A binder for this site has to cover a sheet on which aromatic and aliphatic side chains lie among charged ones, burying the greasy surface without stranding a charge. The target is a bacterial DUF5348 domain-containing protein, and the binder is a helical miniprotein of 69 residues. Every structure and binding effect here comes from computation rather than measurement.

Target: MAEEKEILVWTYSGYKADERPLRFNLEGRDFAVMEIVDRWYGERHDYFKVVADDAETYLIKWDRVGDVWYGERKTRS

Starting binder: SEHIFRFAFSLLDYNDKDMVIPVILDSISAFRRAGLEKEVYELAENYKNMSSEELKNALIELREKFRAA

This is the structural model for those sequences.
């Protein structure tokens, strides 16, 4: 069952709302962002495809309207 | 813009149909302006019955219609 989860994200922008994720907590587990491999800005969300310190890829997104972050692990098939 | 499709196709590299459709929907105003709103909602309703190859082909068709508009 693949589904996105609400997550906690720590960003560089302690000063500005130009959000780049540095760390996130997904389902109680902490991850460091090692690389942002792609990003895309939708009408309501900012999307980030990242590689974390477990070498896995995650899609995380920021709902600019709700000011909430969501994330999920991308499983290769 | 073509950024929508580039990002959407990149998600199909993971065979994750459920992530592609939200990206397309998060661009609905662009598709509405192109006269393709109905095509987008129809895709959003039907994608779970499609293989990843079928979804890829539908996105290619959507992209060509978007370019032609």
């Amino acid at each position: 069952m693949a589904e996105e989860k609400e997550i906690l994200v720590w960003t560089y922008s302690g000063y500005k709302a130009d959000e780049r994720p540095l760390r996130f907590n997904l389902e109680g587990r902490d991850f460091a962002v090692m690389e942002i491999v792609d990003r895309w800005y939708g009408e309501r969300h900012d999307y980030f495809k990242v590689v974390a310190d477990d070498a896995e890829t995650y899609l995380i997104k920021w709902d600019r309207v709700g000011d909430v972050w969501y994330g999920e692990r991308k499983t290769r098939s | 813009s073509e950024h929508i499709f580039r990002f959407a196709f990149s998600l199909l590299d993971y065979n994750d149909k459920d992530m592609v459709i939200p990206v397309i929907l998060d661009s609905i105003s662009a598709f509405r302006r192109a006269g393709l709103e109905k095509e987008v909602y129809e895709l959003a309703e039907n994608y779970k019955n499609m293989s990843s190859e079928e979804l890829k082909n539908a996105l290619i068709e959507l992209r060509e219609k978007f370019r032609a508009a």

Each round changes the parent, meaning the best design so far.

We begin with proline in place of the binder's Val23, which is predicted to be affinity-neutral. Both residues, in the second helix, pack against the target's Trp40 and Tyr47, so either small nonpolar side chain seems to serve.

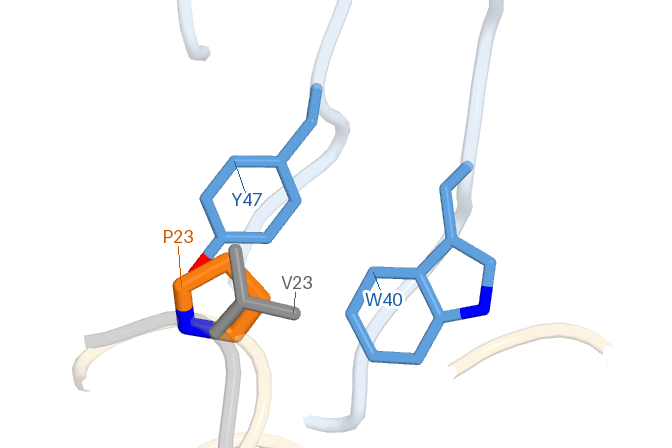
Proline in place of Val23 beside Trp40 and Tyr47, with the old side chain gray, the new one orange and target residues blue. Only one of the repeated predictions is pictured each time, with dashes for its possible hydrogen bonds; some don't hold up in repeat predictions, and the text doesn't count them.

With glutamine in place of Arg6, the binder is predicted to hold on more loosely than the parent. Arginine reaches from the first helix to form a salt bridge with the target's Asp38. The variant has no reliable pose, but losing the positive charge is a plausible cause.

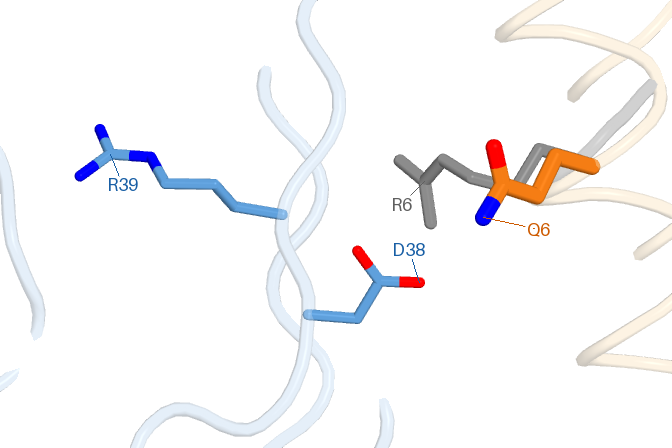
Glutamine in place of Arg6, near target Asp38 and Arg39.

Threonine in place of Ser29 matches the parent in the predictions. Both keep a hydroxyl, and both hydrogen-bond to the target's Glu43 through side chain and backbone.

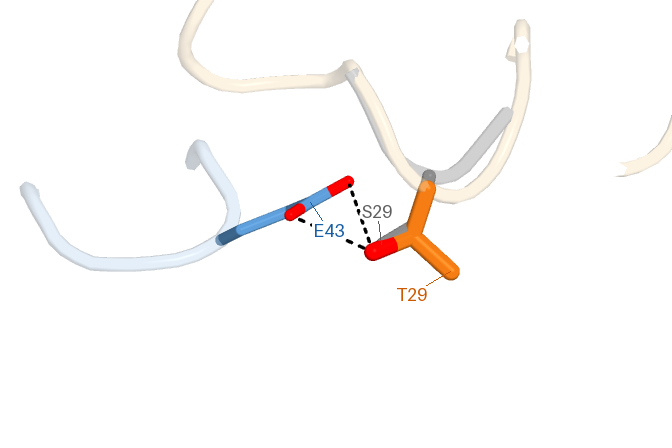
Threonine in place of Ser29, near target Glu43.

Glutamate in place of Asp26 gives a looser predicted grip. In the second helix, aspartate hydrogen-bonds to the target's loop backbone at Glu43 and Arg44, the backbone of His45, and the side chains of His45 and Tyr47. Glutamate yields no dependable pose. It keeps the charge, so its extra length probably spoils the fit.

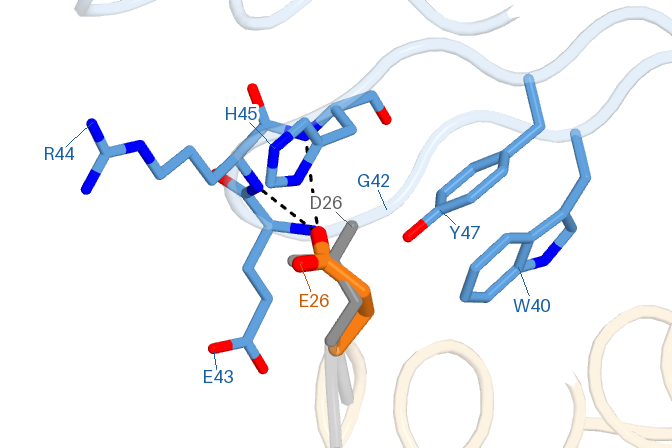
Glutamate in place of Asp26, with target Trp40, Gly42 through His45, and Tyr47.

For lysine in place of Ser27, the computed result is parity with the parent. Lysine keeps serine's packing on the target's Trp40 and adds a hydrogen bond to the backbone of Tyr41, but an extra contact need not bring a net benefit.

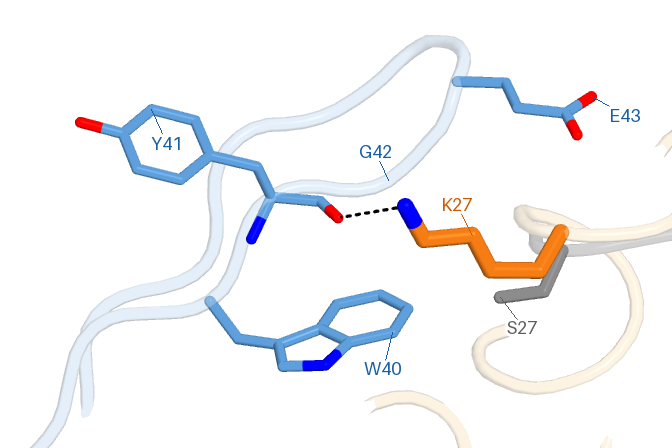
Lysine in place of Ser27, with target Trp40 through Glu43.

Phenylalanine in place of Met19 is classed as neutral for predicted affinity. Methionine, in the second helix, rests on the target's Leu59, while the ring also reaches Glu4, Tyr47 and Lys61. The contacts do not explain why this wider coverage earns nothing.

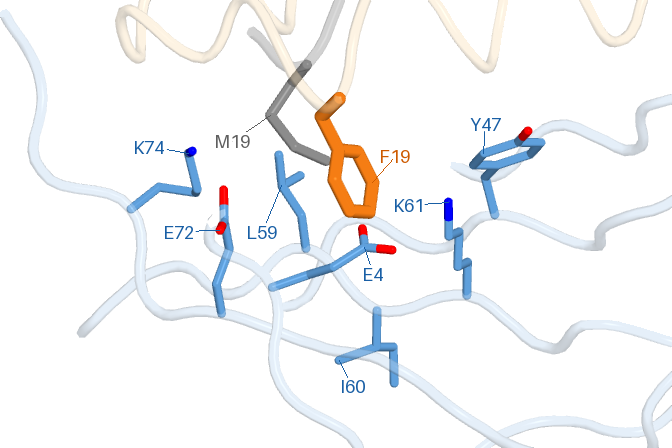
Phenylalanine in place of Met19, with target residues including Glu4, Tyr47, Leu59 and Lys61.

With proline in place of Asp26, the modelled hold is looser than the parent's, and no trustworthy pose emerges. Proline has neither a carboxylate nor a backbone NH, so it presumably cannot sustain aspartate's hydrogen bonds to the target loop.

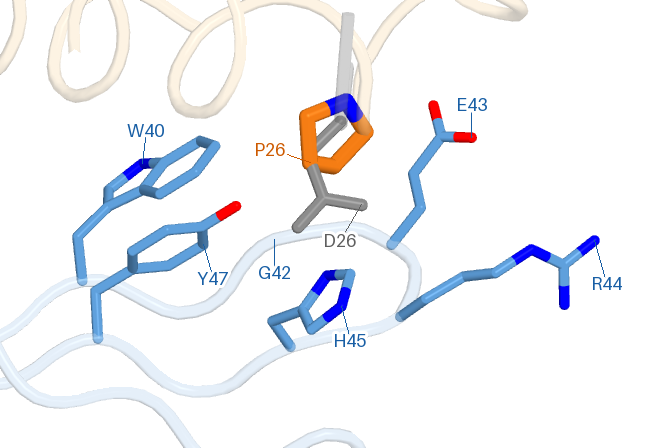
Proline in place of Asp26, overlaid on the parent's pose near target Gly42 through His45.

Glutamine in place of Tyr14 stands level with the parent in predicted binding. Tyrosine, at the end of the first helix, lies against the target's Lys49, Thr57, Lys74 and Arg76, whereas glutamine keeps only Lys49. The ring apparently contributes less than its reach suggests.

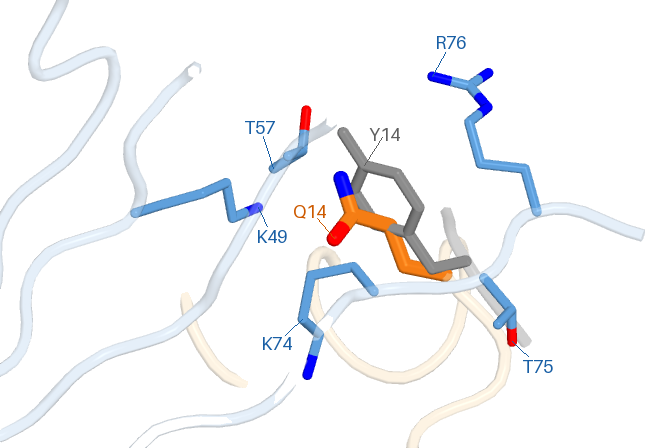
Glutamine in place of Tyr14, with target Lys49, Thr57 and Lys74 through Arg76.

Aspartate in place of Ser10 loosens the predicted grip. This first-helix serine hydrogen-bonds to the target's Lys49, which might seem to invite an acid. However, the target's Asp38 is also nearby, and repulsion may be why the variant finds no convincing pose.

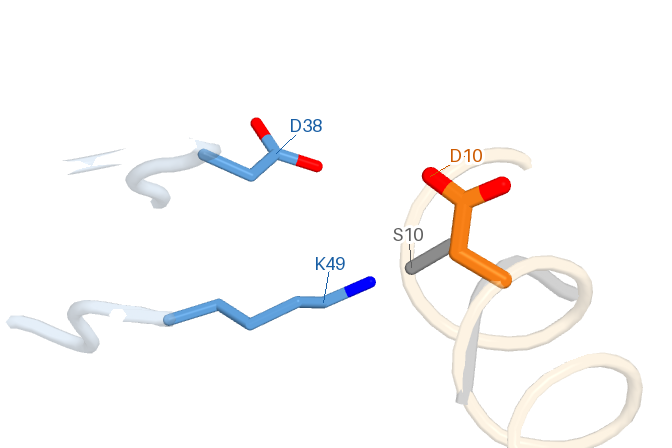
Aspartate in place of Ser10, overlaid on the parent's pose near target Asp38 and Lys49.

Tyrosine in place of Phe7 together with histidine in place of Asp26 produces a computed loss in binding, with the pose left uncertain. Phenylalanine packs from the first helix onto the target's Asp38, Trp40, Tyr47 and Leu59. An added hydroxyl might be hard to bury there, but the loss of aspartate's hydrogen bonds could suffice alone.

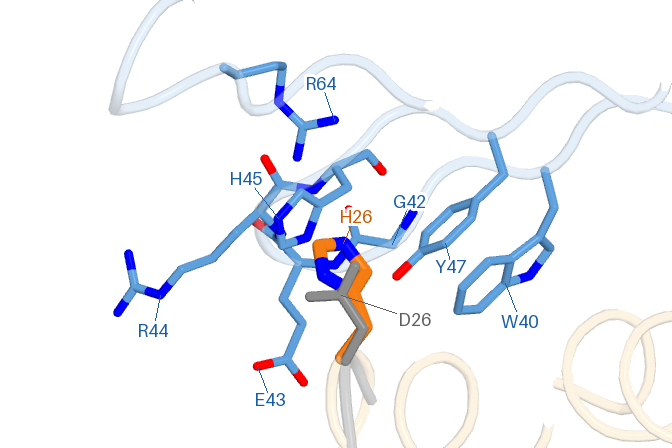
Histidine in place of Asp26, from the Tyr7 variant, overlaid on the parent's pose near target His45 and Tyr47.

Serine in place of Met19 with histidine in place of Asp26 is predicted to reduce affinity. Packing on the target's Leu59 and bonding to its loop are both at stake. No firm pose results, and the two effects cannot be separated.

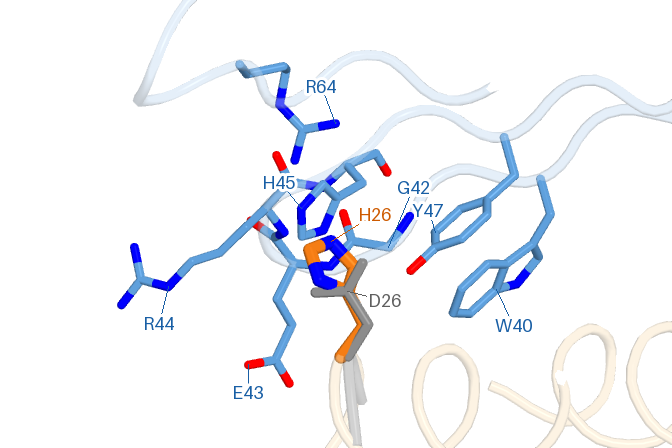
Histidine in place of Asp26, from the Ser19 variant, overlaid on the parent's pose near target His45 and Tyr47.

With leucine in place of Ile4, the binder is expected to hold on about as tightly as the parent. Either isomer packs from the first helix onto the target's Trp40. The binder's neighboring His3 gains contacts with Asp38, Arg39 and Trp40, to no evident advantage.

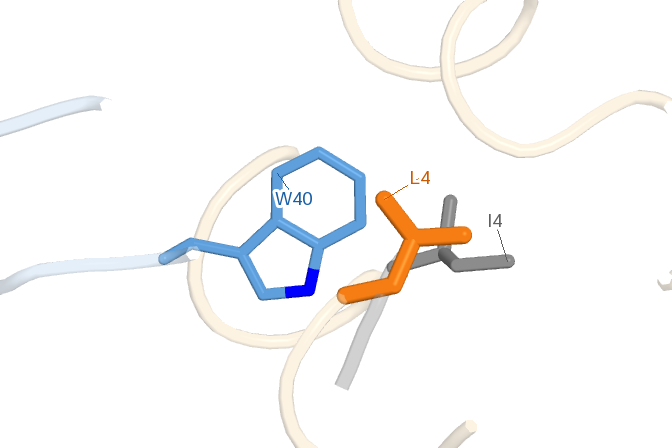
Leucine in place of Ile4, beside target Trp40.

Valine in place of Ile4 plus glutamine in place of Leu11 underperforms the parent in the predictions and leaves no credible pose. Valine offers less surface to the target's Trp40, and glutamine puts a polar group where leucine grazes its Leu59. Either could be responsible.

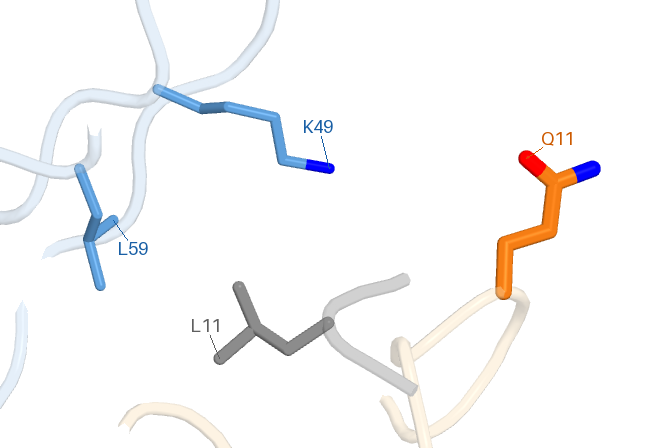
Glutamine in place of Leu11, overlaid on the parent's pose near target Lys49 and Leu59.

Serine in place of Asp26 makes the computed grip looser, again without a settled pose. A short hydroxyl probably cannot replace the carboxylate's hydrogen-bond network. Taken with glutamate and proline, this suggests that both length and chemistry matter here.

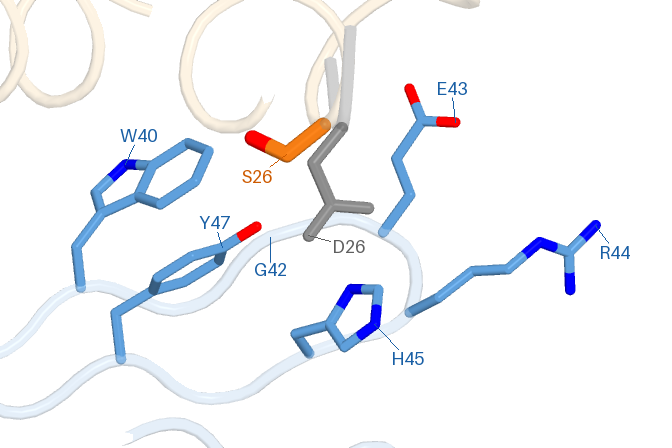
Serine in place of Asp26, overlaid on the parent's pose near target Gly42 through His45.

For isoleucine in place of Tyr14, the predicted result is a gain in binding, and this variant replaces the starting design as parent. Isoleucine keeps the packing on the target's Lys49 and Lys74 but gives up Thr57 and Arg76, and the binder's Ser10 loses a hydrogen bond to Lys49. Since glutamine was neutral, the benefit may come from a compact nonpolar group meeting the lysines' hydrocarbon stems.

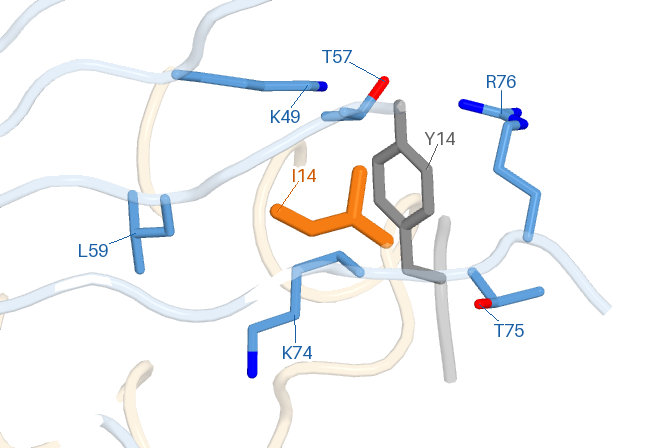
Isoleucine in place of Tyr14, with target Lys49, Thr57, Leu59 and Lys74 through Arg76.

Glutamate in place of Pro22 is predicted to enhance affinity and is carried forward. Proline, in the second helix, only brushes the target's Tyr47, while glutamate packs on Tyr47 and Lys61 and forms a salt bridge with the lysine. That pairing seems to outweigh the like charge of the target's nearby Glu4. The binder's Ile14 also now reaches Leu59, and its Met19 reaches Tyr47.

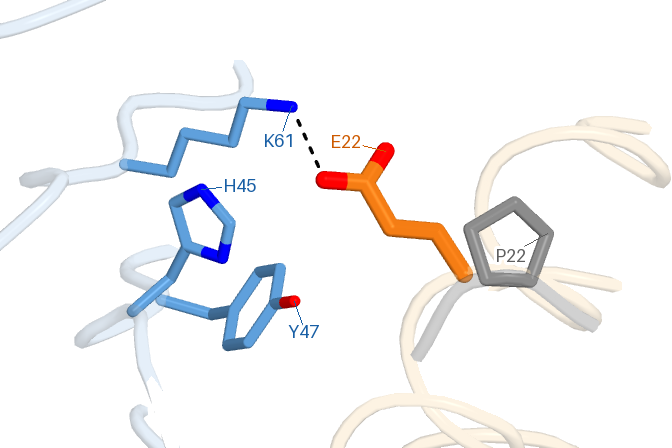
Glutamate in place of Pro22, with target His45, Tyr47 and Lys61.

With leucine in place of Ile14, the modelled hold is tighter than the parent's, and the change stays. Leucine retains the target's Leu59 and Lys74 but leaves Lys49, to which the binder's Ser10 also loses a backbone hydrogen bond. These contacts do not explain the gain, though leucine's greater preference for helices may contribute.

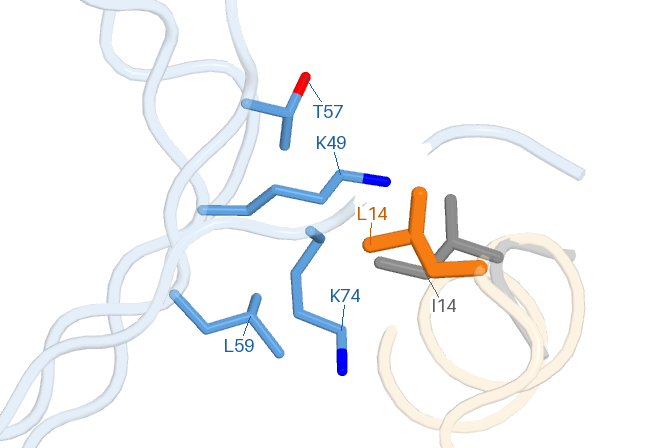
Leucine in place of Ile14, with target Lys49, Thr57, Leu59 and Lys74.

Leucine in place of Ala8 together with asparagine in place of Ser27 outperforms the parent in predicted binding, and both are kept. Position 8, in the first helix, has no consistent target contact before or after, and position 27 only skims the target's Trp40 and Glu43 either way. The binder's Leu14 now packs on Lys49, so the effect may be indirect, and neither change can be credited alone.

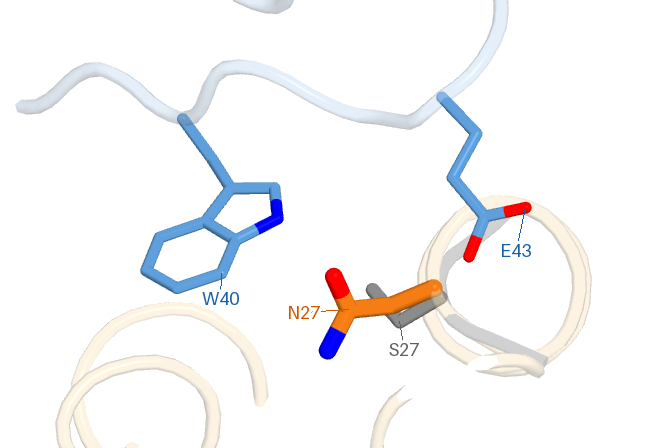
Asparagine in place of Ser27, near target Trp40 and Glu43.

This last variant is the best overall. It carries Leu8, Leu14, Glu22 and Asn27, has a confidently modelled interface, and is predicted to bind far better than the starting design.

Final binder: SEHIFRFLFSLLDLNDKDMVIEVILDNISAFRRAGLEKEVYELAENYKNMSSEELKNALIELREKFRAA

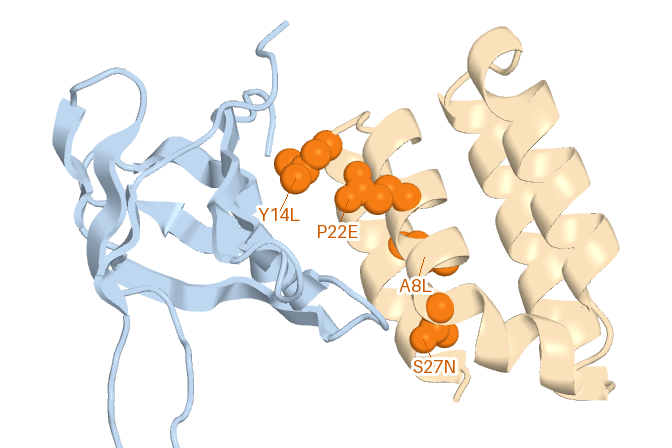
The final complex, with the target pale blue, the binder pale orange and side chains that differ from the start as orange spheres.

The predictions favor a binder that keeps aspartate at position 26 to bond with the target from Glu43 to His45 and at Tyr47, with a hydroxyl at 29 alongside. They favor arginine at 6 opposite the target's Asp38, serine at 10 between Asp38 and Lys49, and glutamate at 22 opposite Lys61. The binder's Asp16 also pairs with Lys74, though it is never varied.

Between these polar anchors, nonpolar side chains at binder positions 4, 7, 11, 19 and 23 cover the target's Trp40, Tyr47 and Leu59, with some latitude in shape at 4, 19 and 23. Position 14 does best with an aliphatic residue, leucine above isoleucine. The changes to avoid are replacing Asp26, even with glutamate, removing the charge at 6, and putting an acid at 10.